# Minibinder design against a putative Hyphomicrobiales transcription regulator

Target sequence: MSERTENKDASGTSMETGPQGQGGDLDDFLCFAVYEANLAFNHLYRSLLEELGLTYPQYLVMTLLWRRNERTVKDIGDALSLEYNTLTPMIKRLEAMELVSRIRDTQDQRVVNVCLTARGSALREKAAAIPQCVAEASGLTDKAFEDLKSALDTLRSNLKSTGDRS

Starting binder: QQSAAERFIEAAAADYQDLYDYLVRILNDDDDDDDDDIEDERAEALFYAENRRQFLQLFLDFLRRNQ

Folding the sequences together gives this model.
Amino acid sequence: MSERTENKDASGTSMETGPQGQGGDLDDFLCFAVYEANLAFNHLYRSLLEELGLTYPQYLVMTLLWRRNERTVKDIGDALSLEYNTLTPMIKRLEAMELVSRIRDTQDQRVVNVCLTARGSALREKAAAIPQCVAEASGLTDKAFEDLKSALDTLRSNLKSTGDRS
Amino acid sequence: QQSAAERFIEAAAADYQDLYDYLVRILNDDDDDDDDDIEDERAEALFYAENRRQFLQLFLDFLRRNQ
Repeated sequence: MSERTENKDASGTSMETGPQGQGGDLDDFLCFAVYEANLAFNHLYRSLLEELGLTYPQYLVMTLLWRRNERTVKDIGDALSLEYNTLTPMIKRLEAMELVSRIRDTQDQRVVNVCLTARGSALREKAAAIPQCVAEASGLTDKAFEDLKSALDTLRSNLKSTGDRS
Repeated sequence: QQSAAERFIEAAAADYQDLYDYLVRILNDDDDDDDDDIEDERAEALFYAENRRQFLQLFLDFLRRNQ
């Protein structure tokens, strides 16, 4: 038996909710805007990372290790919200490029530690300009950038609380 | 009741899950990994498949909460 909310009590239609575009799709529009912004960032990073020889996800892994070396694969997955099967090929490629080494923990064979090599550590200097290049390409003032980051953090936190099955 | 938008997003998330599973299988087959560019492209595609699936799942969870 379906709800007959389709007749949306005409009163609630409108006015108190603000703009006339109140088809109730602002959340869908915002979600799509976030999706398109994410695609634009991915495209920008790919362009900037080409001269480093890194893909975007490889860069994300390297960024984590540059901030704190010696992380387990689980730690990297948790930080990037990625599954182990997604990470393994990326880390395998980074190891083949001699930027990281994988070391399986002798006490727990499920634990793999990922550590920067000297070459991987040195690559940080070539990547150092990337955050500023991204900020400049965004066209945002420092304040607008911080406000947007804060709003997105709040949105992400609210959306993740839904996953608590409540 | 599940809306049409919810059904569409659920189907899209399932499609990206299928793509993800496919890419995991071919990346675990190391018969031909002498082309670094192809391996990089496949690993990157795997990342995007998971990323898009996760995004769609978050959106689906949001829609279910606001039903």

All structures and binding effects described here are computed, not measured.

## Tyrosine 20 to leucine, aspartate 36 to lysine, glutamine 54 to histidine

This candidate is expected to be a weaker binder than the starting design, which remains the template, the best design so far. Its placement is uncertain. Leucine cannot reproduce Tyr20's hydrogen bonds to target Glu83 and Thr86, and lysine reverses a charge paired with target Arg93, so either change may contribute.

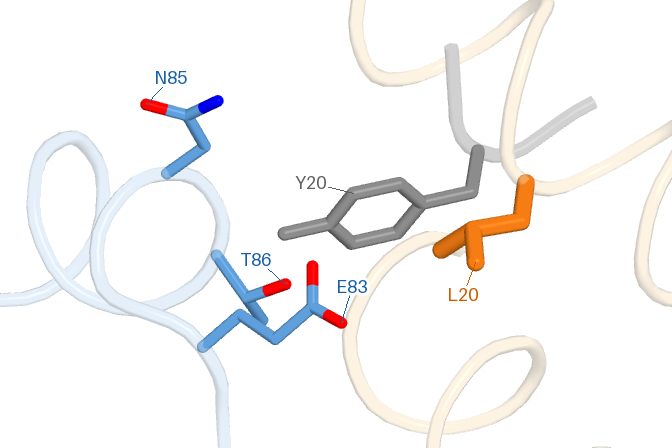
Tyrosine 20 to leucine, with the old side chain gray, the new one orange and target Glu83, Asn85 and Thr86 blue. Each close-up shows one of several predicted models, with close polar atoms joined by dashes; the text counts only contacts that most of the models share.

## Tyrosine 20 to glutamine, phenylalanine 47 to isoleucine, arginine 65 to leucine

A weaker binder is expected, and no reliable complex emerges. The template's Phe47 lies against target Tyr56, Pro57, Leu60, Leu82 and Met90. Isoleucine may fill this hydrophobic patch poorly, though its effect cannot be separated from the other changes.

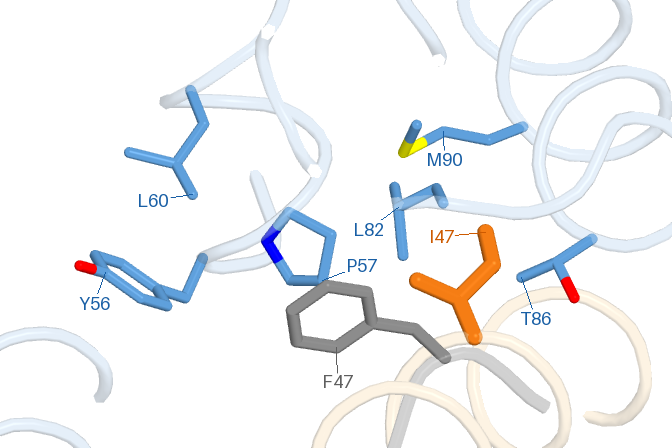
Phenylalanine 47 to isoleucine beside target Tyr56, Pro57 and Leu82.

## Arginine 52 to leucine, phenylalanine 55 to tyrosine, arginine 65 to leucine

These changes are expected to give a weaker binder, whose position is unresolved. Binder Phe55 rests on target Cys31, Val34 and Tyr35, where an added hydroxyl might be hard to accommodate. Replacing Arg65, which touches target Thr162, could also matter.

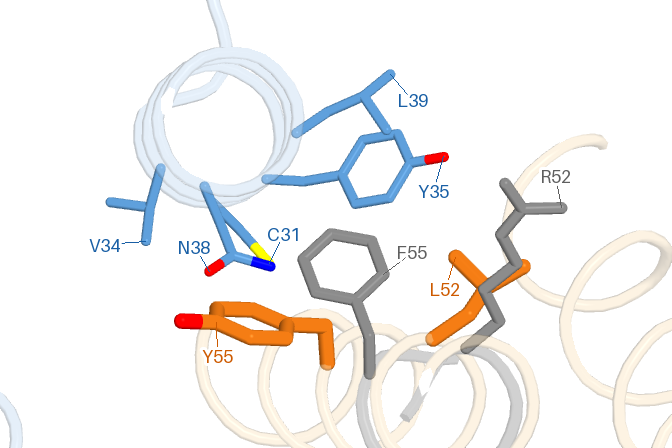
Phenylalanine 55 to tyrosine and arginine 52 to leucine near target Cys31, Tyr35 and Leu39.

## Aspartate 36 to glycine, phenylalanine 59 to leucine, phenylalanine 62 to glutamine

The candidate is expected to be a stronger binder and becomes the template. Yet its second helix gives up contacts: Asp36's salt bridge to target Arg93, Phe59's packing with target Cys31 and Phe62's with target Leu159. None of the replacements engages the target much, so the contacts do not explain the gain.

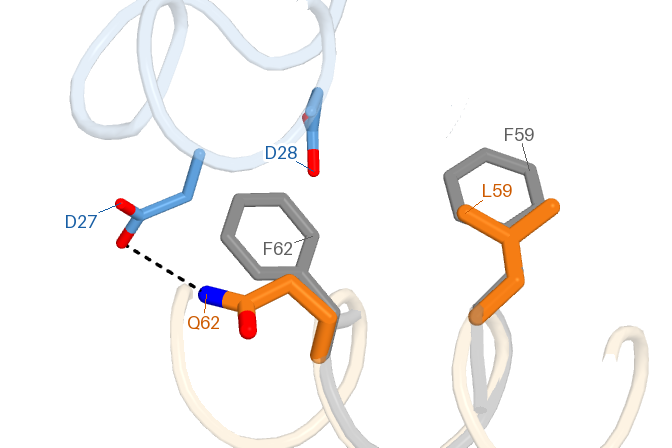
Phenylalanine 59 to leucine and phenylalanine 62 to glutamine near target Asp27 and Asp28, with the old binder overlaid on the new pose.

## Glutamate 50 to methionine, arginine 53 to glutamate, glutamine 62 to glycine

This combination is expected to be a far weaker binder and has no dependable placement. Methionine cannot make binder Glu50's hydrogen bonds to target Thr86 and the Glu83 backbone. The new Glu53 might also repel target Glu83, and glycine may loosen the helix.

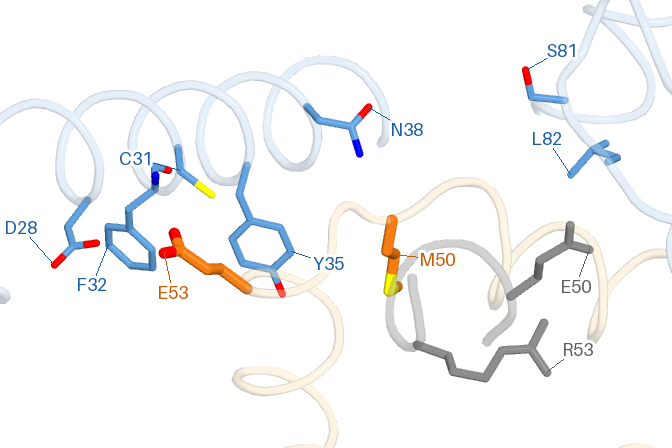
Glutamate 50 to methionine and arginine 53 to glutamate, overlaid on the template's pose, with target Tyr35, Ser81 and Leu82.

## Aspartate 40 to leucine, glutamate 50 to asparagine, phenylalanine 55 to arginine

Again a far weaker binder is expected, with uncertain geometry. Leucine cannot keep Asp40's salt bridge to target Arg93 or its hydrogen bond to target Gln58. Asparagine may fall short of Glu50's partners, while arginine puts a charge where Phe55 meets target Cys31 and Tyr35. Any of these could be responsible.

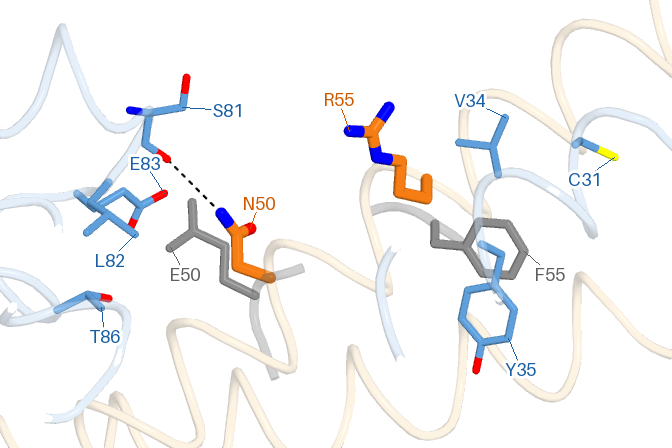
Glutamate 50 to asparagine and phenylalanine 55 to arginine with target Cys31, Tyr35, Glu83 and Thr86.

## Glutamate 39 to valine, arginine 53 to lysine

The pair is expected to make a stronger binder, and both changes enter the template. Val39 leans on target Arg93 as glutamate does, and Lys53, like arginine, only grazes target Glu83. The benefit may arise elsewhere, as binder Phe55 now reaches target Phe32 and binder Leu59 meets target Leu26.

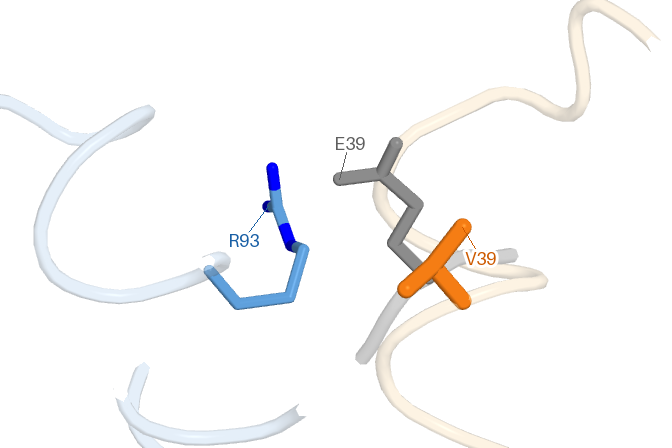
Glutamate 39 to valine beside target Arg93.

## Tyrosine 48 to leucine

This candidate is expected to bind about as well as the template, which is retained. Leucine scarcely reaches target Asn42, where the tyrosine rests, and binder Tyr20 loses its hydrogen bond to target Glu83. The ring at position 48 appears dispensable.

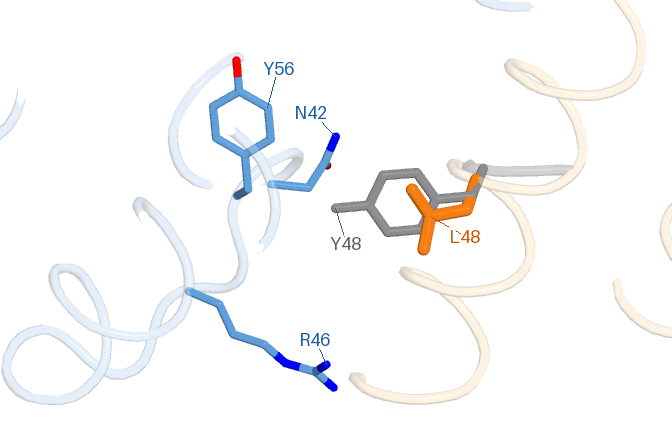
Tyrosine 48 to leucine near target Asn42, Arg46 and Tyr56.

## Asparagine 28 to tryptophan, phenylalanine 47 to threonine

The result is expected to be a much weaker binder, and it cannot be placed reliably. Binder Asn28 has no lasting target contact, so the likelier cause is trading Phe47's ring for a small polar group against target Tyr56, Pro57, Leu82 and Met90. The bulky tryptophan cannot be ruled out.

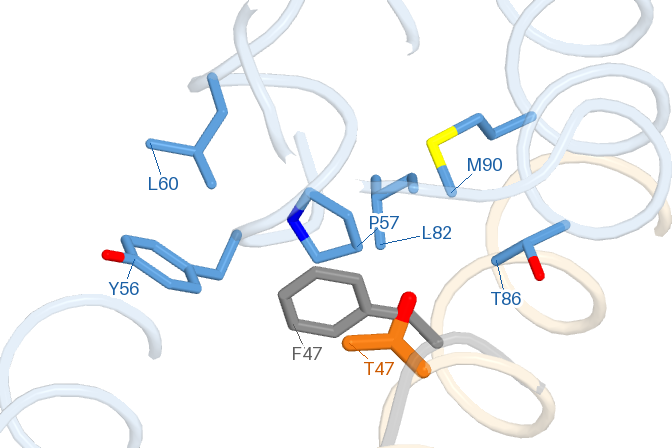
Phenylalanine 47 to threonine, overlaid on the template's pose, with target Tyr56, Pro57 and Met90.

## Leucine 27 to tyrosine

This change alone is expected to produce a far weaker binder. Both side chains reach from the first helix to target Pro89, and binder Phe47 even gains target Leu60, so the contacts leave the drop unexplained. The site may tolerate a larger, more polar ring poorly.

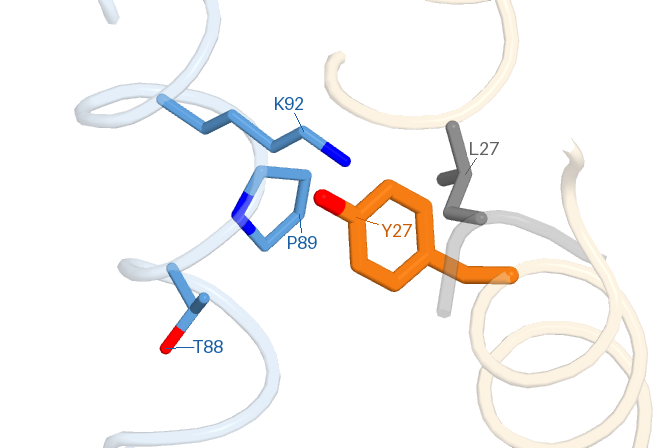
Leucine 27 to tyrosine beside target Thr88, Pro89 and Lys92.

## Leucine 27 to phenylalanine, phenylalanine 47 to tryptophan, glutamate 50 to aspartate

A much weaker binder is expected, without a trustworthy model of the complex. Each change keeps the broad chemistry but alters size. Larger residues at binder positions 27 and 47 may crowd the interface, and aspartate may be too short for Glu50's hydrogen bonds.

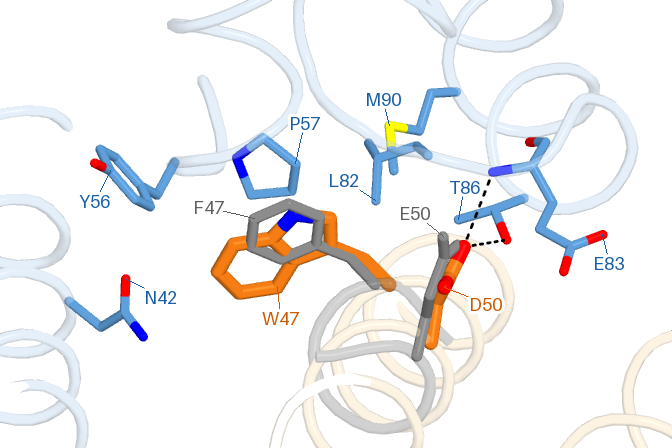
Phenylalanine 47 to tryptophan and glutamate 50 to aspartate with target Tyr56, Leu82, Glu83 and Thr86.

## Alanine 5 to lysine, glycine 36 to aspartate, tyrosine 48 to methionine

Together these are expected to yield a weaker binder. Lys5 forms a salt bridge with target Asp25, Asp36 restores the one with target Arg93, and Met48 keeps contact with target Asn42. These seemingly favorable contacts do not account for the loss, although exposed salt bridges often barely repay the cost of displacing water.

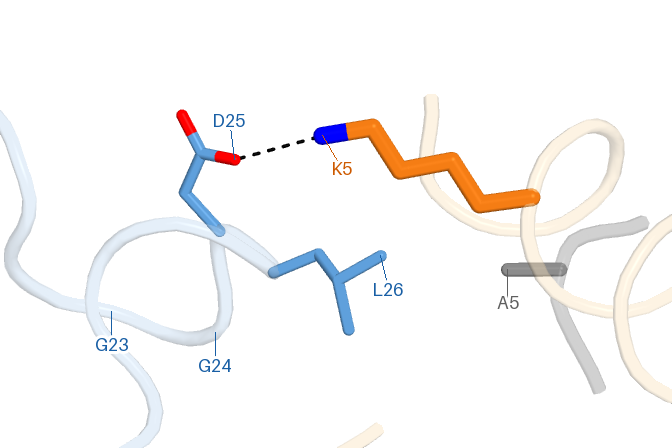
Alanine 5 to lysine near target Asp25 and Leu26.

## Phenylalanine 8 to glutamate, isoleucine 9 to valine, aspartate 30 to methionine

This candidate is expected to be a stronger binder and takes over as template. Positions 8 and 9 in the binder's first helix and 30 in its loop make no persistent target contact before or after. Binder Phe47 gains target Leu60, but so it does in some losing candidates. The effect is presumably indirect.

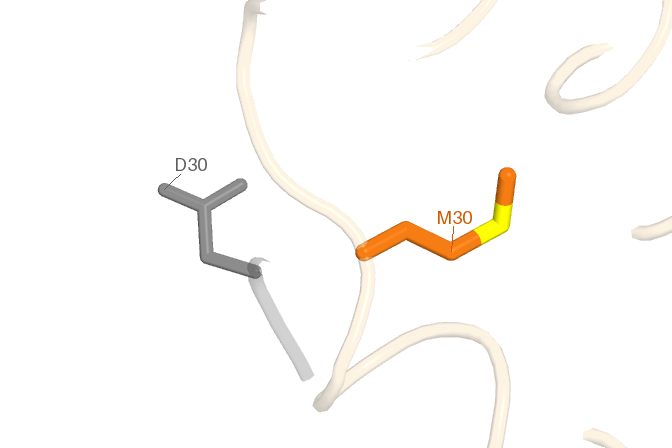
Aspartate 30 to methionine, with no target residue close enough to show.

## Tyrosine 48 to leucine

On the current template, this change is expected to give a stronger binder, and it is kept. Leu48 again just brushes target Asn42. Binder Leu58 gains target Cys31 and binder Gln62 gains target Phe29, while Phe47 loses target Leu60. Since the same change is neutral earlier, its value seems to depend on the surrounding sequence.

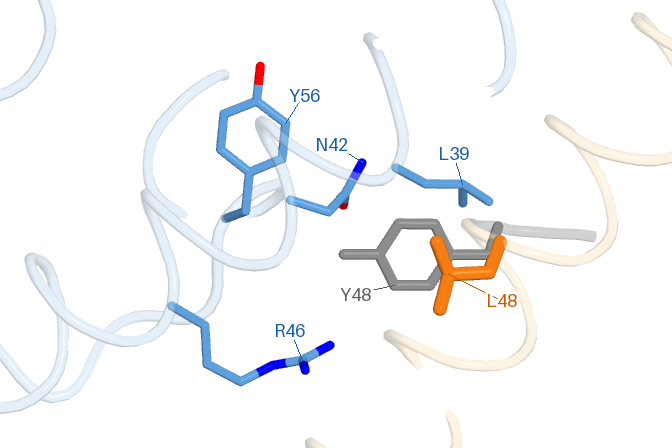
Tyrosine 48 to leucine with target Leu39, Asn42, Arg46 and Tyr56.

## Alanine 4 to proline, alanine 43 to glutamine, asparagine 51 to lysine

The expectation is a weaker binder. Gln43 hydrogen bonds to the backbone of target Pro89 and touches Met90 and Arg93, Lys51 bonds to the backbone of target Leu80, and Pro4 has no stable contact. Binder Leu27, however, loses target Pro89, perhaps displaced by the longer glutamine.

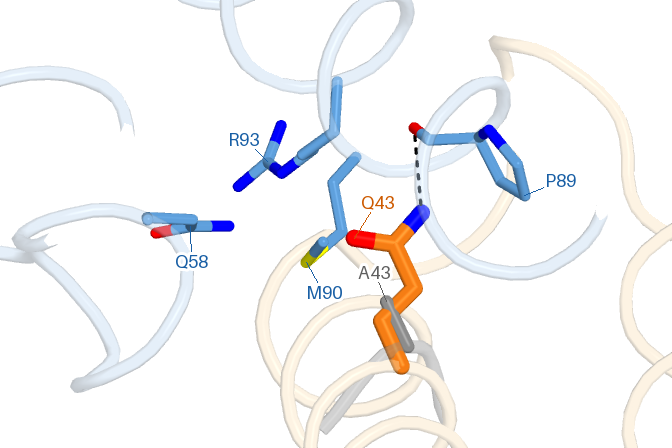
Alanine 43 to glutamine beside target Pro89, Met90 and Arg93.

## Aspartate 29 to alanine, alanine 43 to glutamine, asparagine 51 to lysine

This candidate, too, is expected to be a weaker binder. Ala29 makes no lasting contact, and Gln43 and Lys51 again bond to the target backbone. The binder shifts, parting Leu27 from target Pro89, Val39 from target Arg93 and Arg52 from target Tyr35. The repeated loss implicates the two shared changes without distinguishing them.

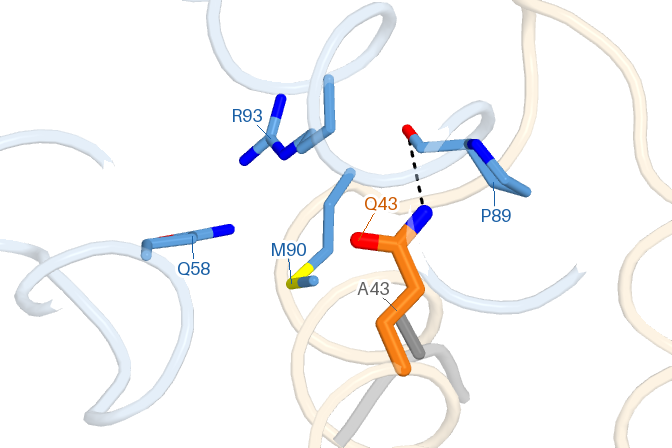
Alanine 43 to glutamine with target Gln58, Pro89 and Met90.

## The best design and what the predictions favor

Final template: QQSAAEREVEAAAADYQDLYDYLVRILNDMDDDDDGDIVDERAEALFLAENRKQFLQLLLDQLRRNQ

This design is expected to be a far stronger binder than the start, and its modelled interface is confident. It carries the new residues Glu8, Val9, Met30, Gly36, Val39, Leu48, Lys53, Leu59 and Gln62.

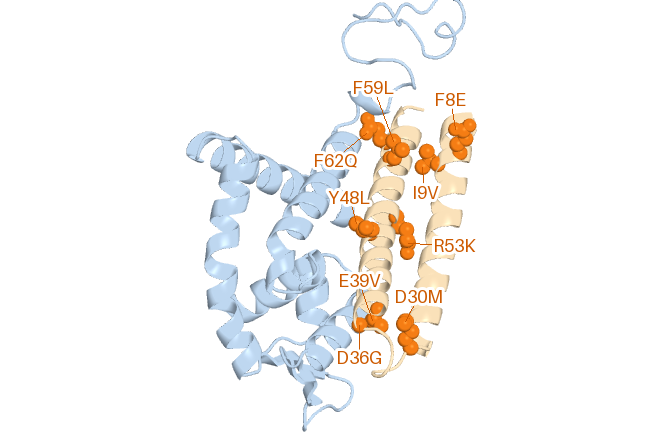
The final complex, with the target pale blue, the binder pale orange and changed side chains as orange spheres.

The predictions favor keeping the original core, mostly on the binder's second helix, though much of the evidence comes from combined changes. Phenylalanine suits position 47, against target Tyr56, Pro57 and Leu82, and position 55, against target Cys31, Phe32 and Tyr35. Binder leucines 58, 59 and 63 extend this nonpolar face over target Leu26, Phe29 and Cys31.

Around it, the favored polar residues are Tyr20 and Glu50, hydrogen bonding to target Glu83 and Thr86, and Asp40, paired with target Arg93. Binder Glu44, never varied, pairs with target Arg46. Near target Pro89, the predictions prefer aliphatic Leu27 and small Ala43.

They disfavor an aromatic ring at binder position 27, resizing Phe47, shortening Glu50 or making it nonpolar, and adding polarity at 55. Extra salt bridges or hydrogen bonds do not by themselves ensure stronger predicted binding.